The target is a choline/ethanolamine kinase from Onchocercidae.

Target sequence: NILLPRSSSGNIITPSITQRDSPSATNASRLVIIDFEYASYNHRGFDFANHFVEYSINYDVDKAPFYEIDEYQFPSDELQYDFFVSYLNELEPFSSMAELLLQETRPFIPVSHFFWGVWGLLQVEVSPVDFGFAEYGRDRLGLYYKNKHLLQQLLEDSN

Starting binder sequence: DIREALEDLEDDLEEELSDADPPFKPFLQFMLKQIRKVFDFLDENGDDTDEDDTEEFIEDIASDFKDFFSSN

Predicted complex (target, then binder):
């Protein structure tokens, strides 16, 4: 029942491109390991944003580029709120703390897209995995541009 | 190919920086710094880069993001 950036829950999801393109690897095990390493170095809002963005990305695709992004699968505010209520183990219908976590997470949505977009572009040069890294990187950076208006909340809070 | 994509991103960020409202400028400057670190990494490692070196570099970038957003 622990959803913090530790691996005890095993449910924080990030792009697991290496696992999906590896014929001998188990997707769940590799996804958890990668997510745990990055979570230990990241702000919790970044981890939550990664989790929600993964709702919109299907890596179980047998045809190049071996992923699909469906922006309509990105969780609604209601679903994000429900996630945070469960994370906080609260039963209140309009918890002020769940709302604060929702707002804290919003600016990290474009940060997530930027980070993993750049990551994808880096994989083009170095990864032996048959995966559309260039397409993936470009798509994630496109989503950065679509969502960058959300950064205003973070910058306003920094002062 | 990847270099071209990164050059396009750098150009877009530089254009956004020139037009940016002051609150966005530190973030855009940080993003440009990260892109330039990627160029340096690619130039230094060339064709001999392996997964361990790339993973270590990506962790360094993630640490920079943590530091930048933690000051807020």
């Amino acid at each position: 029942n622990i959803l913090l950036p530790r691996s005890s829950s095993g449910n924080i999801i990030t792009p697991s491109i290496t696992q999906r393109d590896s014929p001998s690897a188990t997707n769940a095990s590799r996804l958890v390991i990668i997510d745990f390493e990055y979570a230990s170095y990241n702000h919790r809002g970044f981890d939550f944003a990664n989790h929600f963005v993964e709702y919109s990305i299907n890596y179980d695709v047998d045809k190049a580029p071996f992923y699909e992004i469906d922006e309509y699968q990105f969780p609604s505010d209601e679903l994000q709120y429900d996630f945070f209520v469960s994370y906080l183990n609260e039963l209140e219908p309009f918890s002020s703390m769940a709302e604060l976590l929702l707002q804290e997470t919003r600016p990290f949505i474009p940060v997530s897209h930027f980070f993993w977009g750049v990551w994808g572009l880096l994989q083009v040069e170095v990864s032996p995995v048959d995966f559309g890294f260039a397409e993936y990187g470009r798509d994630r950076l496109g989503l950065y541009y679509k969502n960058k208006h959300l950064l205003q909340q973070l910058l306003e809070d920094s002062n | 190919d990847i270099r071209e994509a990164l050059e396009d991103l750098e150009d877009d960020l530089e254009e956004e920086l020139s037009d940016a409202d002051p609150p966005f400028k530190p973030f855009l400057q940080f993003m440009l710094k990260q892109i330039r670190k990627v160029f340096d990494f690619l130039d230094e490692n060339g064709d001999d880069t392996d997964e361990d070196d790339t993973e270590e570099f990506i962790e360094d970038i993630a640490s920079d993001f943590k530091d930048f957003f933690s000051s807020n």

All structures and outcomes described here are computed predictions rather than laboratory measurements.

## Trial 1

Q: On binder helix 2, I35 rests against target F114, while L42 only grazes target L122 and E125. What does I35S+L42I do?

A: Computed binding holds level, so the starting design remains the running best. I42 settles against target L122, while S35 scarcely reaches F114. The gain and loss may cancel.

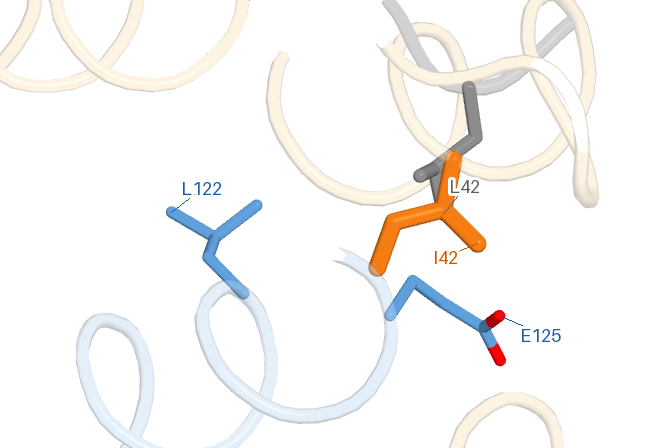
L42I beside target L122 and E125, with the old side chain gray, the new one orange and target residues blue. Only one of the repeated predictions is pictured each time, with dashes for its possible hydrogen bonds; the text goes by what most predictions agree on, which may be fewer bonds.

## Trial 2

Q: Binder L9, on helix 1, touches target L141 and Y145, and K66, on helix 3, touches target Y41. How does L9Y+K66D fare?

A: Computed binding goes down, and the pair is dropped. No reliable bound arrangement emerges, so contacts cannot show which substitution is responsible.

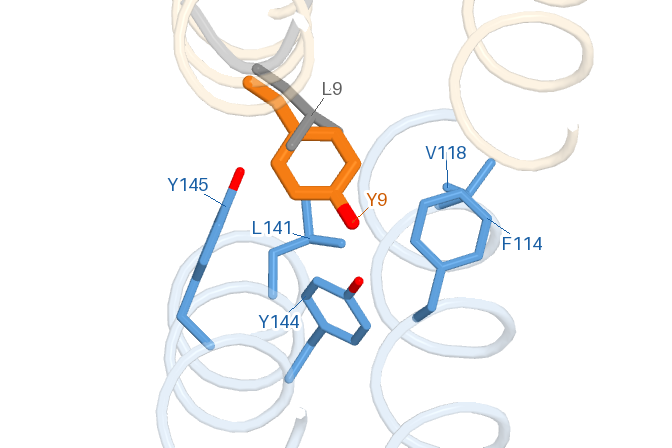
L9Y with target F114, L141, Y144 and Y145.

## Trial 3

Q: Binder E16 forms a salt bridge with target K148, and L9 meets target L141 and Y145. What follows from L9I+E16F?

A: Computed binding falls, leaving the running best unchanged. The binder's placement is uncertain. Phenylalanine cannot form the salt bridge and isoleucine favors helices less than leucine, so either could contribute.

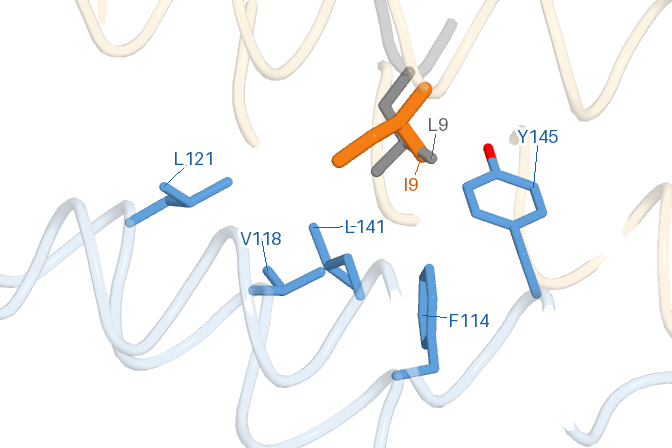
L9I with target F114, L141 and Y145.

## Trial 4

Q: Binder D21 sits in a loop without a lasting target contact, and I58, on helix 3, touches target W119. What happens with D21S+I58M?

A: Computed binding goes up sharply, making this the running best. S21 hydrogen-bonds to target E156, and M58 reaches target Y38, F115, V118, W119 and L122. Serine probably suits the acidic neighbor better than aspartate, while flexible methionine may fill the hydrophobic patch more fully. Their separate shares are unknown.

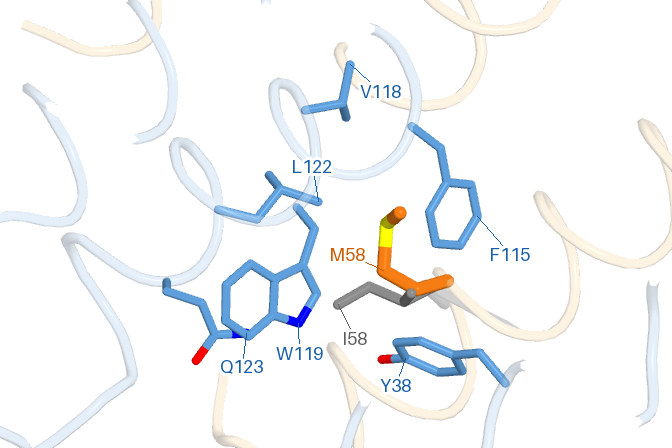
I58M with target Y38, F115, V118, W119 and L122.

## Trial 5

Q: Binder L9 now touches target F114, L141 and Y145, while F65, on helix 3, lies against target V111 and F114. What does L9W+F65P do?

A: Computed binding drops steeply, and neither substitution is kept. There is no dependable model of the complex. Proline likely disrupts helix 3, and tryptophan may be too bulky.

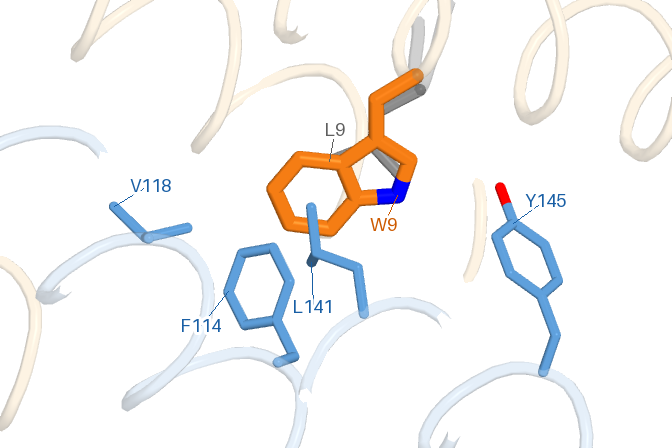
L9W with target F114, V118, L141 and Y145.

## Trial 6

Q: On binder helix 1, L6 contacts target L121, and L9 contacts target F114, L141 and Y145. How does L6F+L9P compare?

A: The pair is discarded after a large fall in computed binding. The binder cannot be placed reliably. Proline lacks the backbone amide hydrogen a helix uses and plausibly distorts this one, though L6F may also contribute.

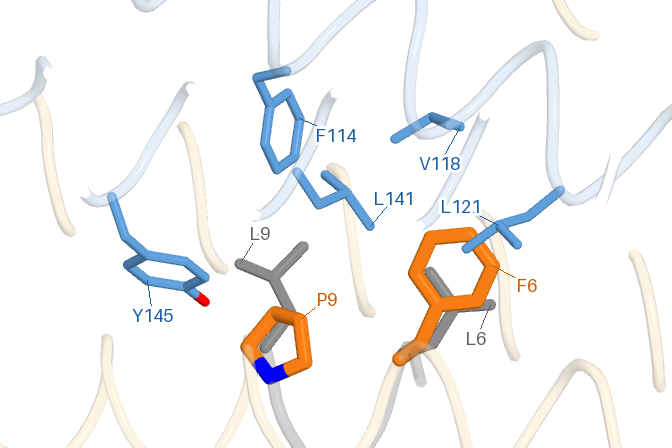
L6F+L9P with target F114, L121, L141 and Y145.

## Trial 7

Q: Binder L42 now leans on target L122, and I61, on helix 3, on target F115. What comes of L42Q+I61V?

A: Computed binding is about the same, and the running best stands. Both new side chains keep those partners, suggesting some tolerance for polarity at 42 and a smaller residue at 61.

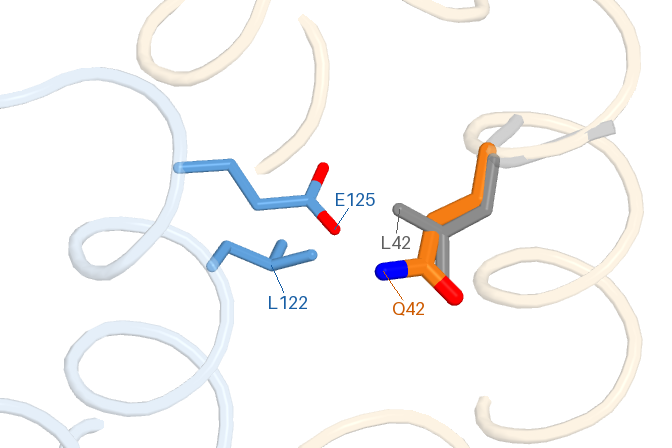
L42Q with target L122 and E125.

## Trial 8

Q: On binder helix 3, E55 lies near the similarly charged target E37, and F69 touches target H43, F108, V111 and L151. What is the effect of E55M+F69L?

A: Computed binding goes down heavily, so neither is adopted. M55 finds target I34, but L69 retains only target F108. Losing the ring's reach may outweigh any relief of charge repulsion.

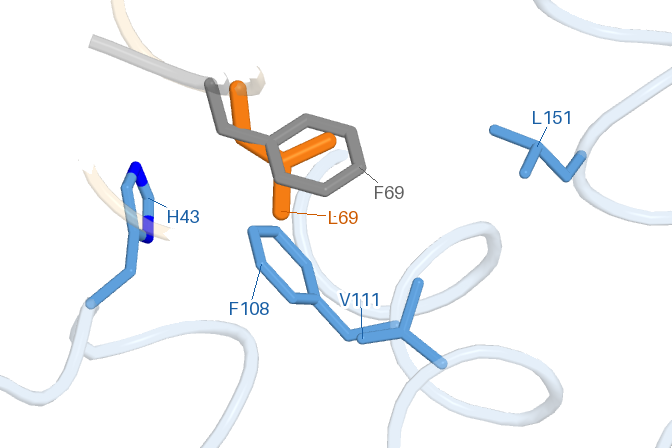
F69L with target H43, F108, V111 and L151.

## Trial 9

Q: Binder F24, on helix 2, contacts target Q152 and L155, while E51, on helix 3, contacts target V126. How does F24Y+E51Q fare?

A: Computed binding goes up, and both substitutions join the running best. The two positions keep their partners, and Q51 adds a hydrogen bond to target Q123. Elsewhere, binder Q34 gains target F114 and binder F41 gains target L122, while helix 1 loses some contacts. The new bond may help, but neither substitution is tested alone.

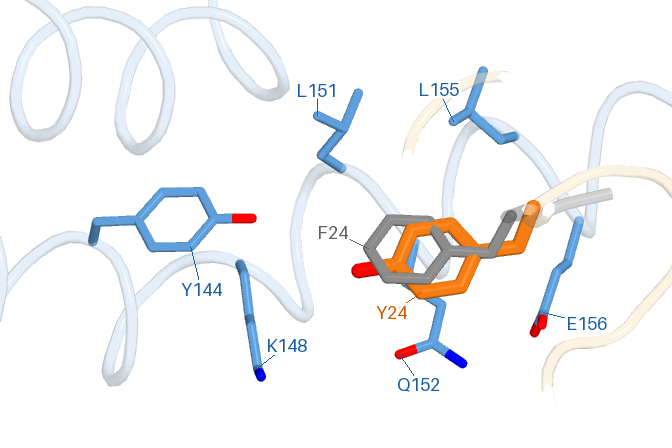
F24Y with target L151, Q152, L155 and E156.

## Trial 10

Q: Binder I2, on helix 1, touches target L121 and V124, and M31, on helix 2, touches target F114 and Y144. What does I2V+M31E do?

A: Little changes in computed binding, and the pair is not retained. Both positions keep their partners, and E31 hydrogen-bonds to target Y144, perhaps offsetting the cost of placing a charge beside aromatic rings.

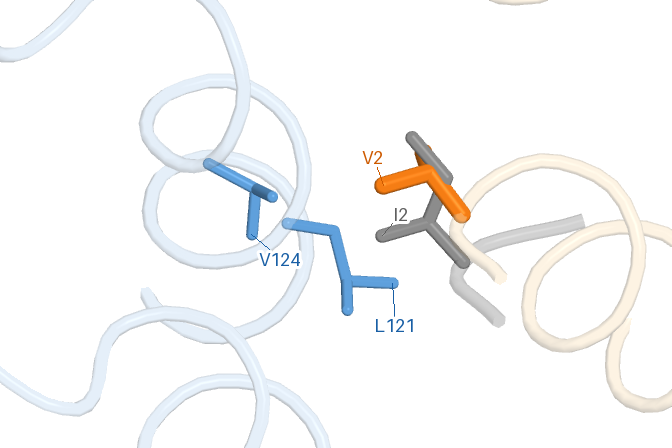
I2V with target L121 and V124.

## Trial 11

Q: On binder helix 3, T54 meets target L122, and F65 meets target V111 and F114. What happens with T54V+F65L?

A: Computed binding stays level, so the running best remains. V54 adds target V126, while L65 loses target F114. One hydrophobic contact may compensate for the other.

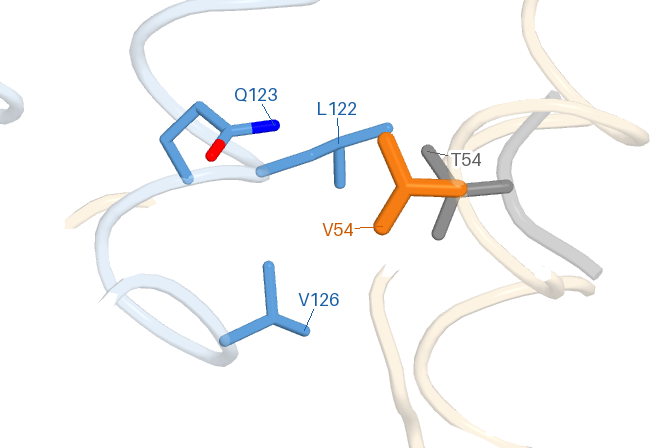
T54V with target L122, Q123 and V126.

## Trial 12

Q: Binder I2 sits against target L121 and V124, and Q34, on helix 2, against target F114. What follows from I2V+Q34A?

A: Computed binding goes down, and the pair is set aside. V2 keeps its partners, but A34 has no stable contact and binder L9 loses target Y144. Since I2V is tolerated alongside M31E, shortening Q34 is the likelier cause, though unproven.

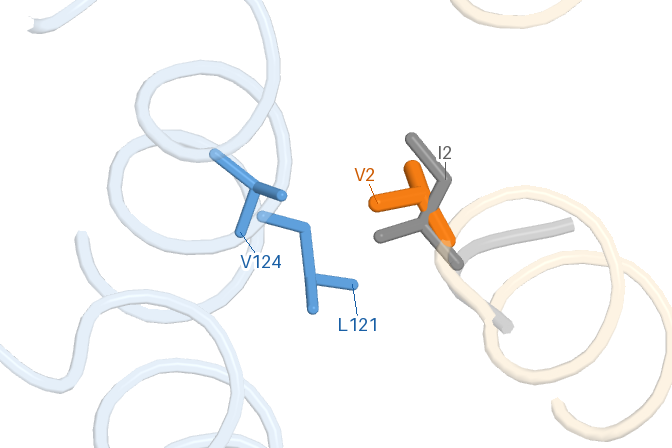
I2V beside target L121 and V124.

## Trial 13

Q: Binder D1, at the chain's start, makes a backbone hydrogen bond with target R138, and F69 touches target F108, V111 and L151. How does D1N+F69L compare?

A: A steep drop in computed binding leaves the running best in place. N1 loses the bond, and L69 again reaches only target F108. Two large losses sharing F69L suggest that leucine fits poorly here, although each includes another substitution.

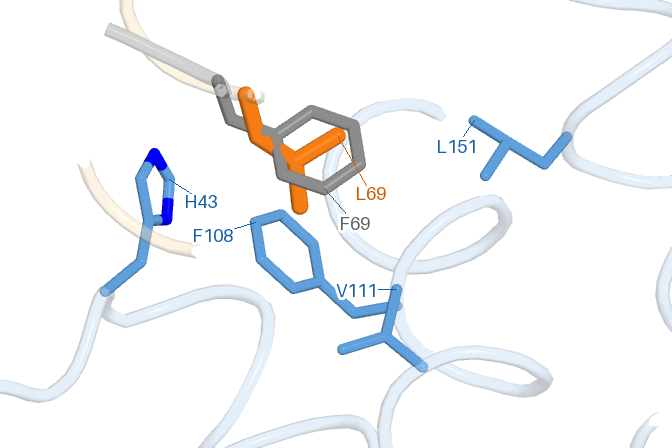
F69L beside target H43, F108, V111 and L151.

## Trial 14

Q: Binder L9 contacts target F114, Y144 and Y145, and F69 contacts target F108, V111 and L151. What comes of L9Y+F69M?

A: Computed binding barely moves, and neither is carried forward. Both keep their partners, with Y9 adding target L141 and M69 adding target P107. Methionine seems to span a patch that leucine cannot. Tyrosine's fit here also casts suspicion on K66D in trial 2, though the surrounding design differs.

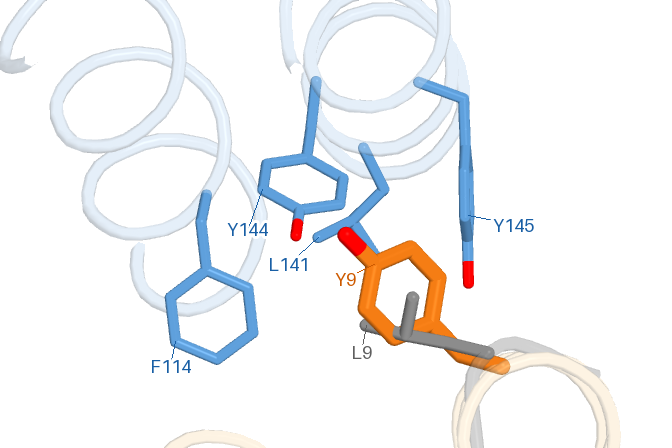
L9Y among target F114, L141, Y144 and Y145.

## Trial 15

Q: Binder P23, on helix 2, touches target E156, and A62, on helix 3, touches target F115. What does P23H+A62H do?

A: With computed binding about unchanged, the running best stays. H23 contacts target N159 instead, and H62 adds target F46. Position 62 apparently has room for a larger side chain.

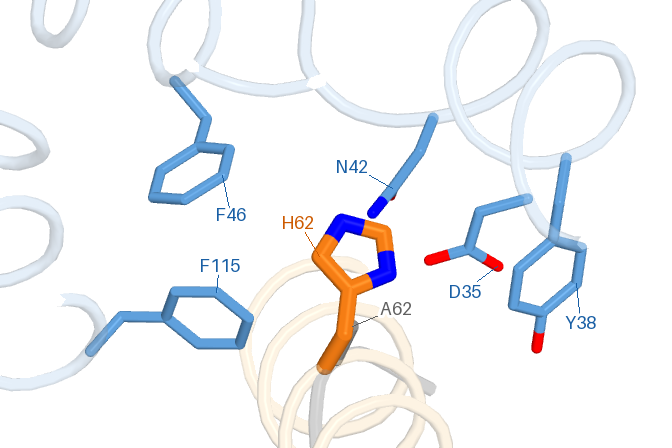
A62H with target Y38, N42, F46 and F115.

## Trial 16

Q: Binder T49, in a loop, rests on target V126, and A62 on target F115. How does T49L+A62Q fare?

A: Computed binding holds steady, and the pair is not kept. L49 adds target E125 and Q62 adds target N42. These contacts with polar residues may be too peripheral to matter.

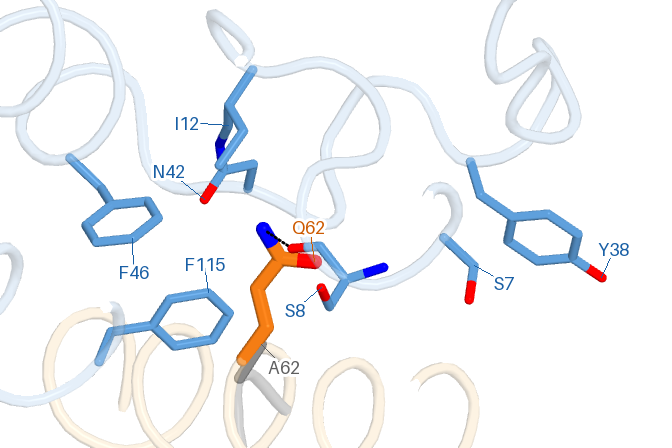
A62Q with target Y38, N42, F46 and F115.

## What the predictions favor

The overall best design carries D21S+F24Y+E51Q+I58M, and its computed binding is far above the start's.

Final binder sequence: DIREALEDLEDDLEEELSDASPPYKPFLQFMLKQIRKVFDFLDENGDDTDQDDTEEFMEDIASDFKDFFSSN

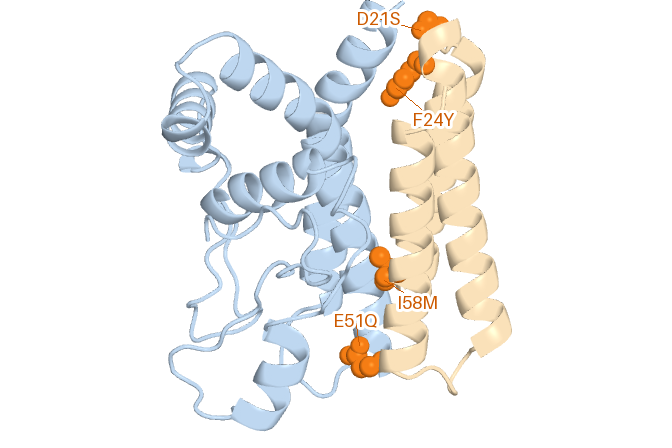
The whole final complex, with the target pale blue, the binder pale orange and side chains that differ from the start as orange spheres.

The predictions favor a broad hydrophobic face against the target's helices. Binder M58, I61 and F65 together cover target V111, F114, F115, V118 and W119, while binder L9 and M31 meet target F114 and Y144. Binder position 69 appears to need phenylalanine or methionine to span target F108, V111 and L151.

Around this core, the favored design has neutral hydrogen-bonding groups, with binder S21 facing target E156 and binder Q51 facing target Q123. It also keeps the salt bridge from binder E16 to target K148, and enough length at binder 34 to reach target F114. Binder positions 42, 49 and 62 seem tolerant, and extra contacts alone do not ensure higher computed binding.

Because the substitutions come in pairs, individual preferences remain inferences. The predictions weigh most against leucine at binder 69 and proline at helical positions 9 and 65, and more tentatively against giving up binder E16, Q34 or K66.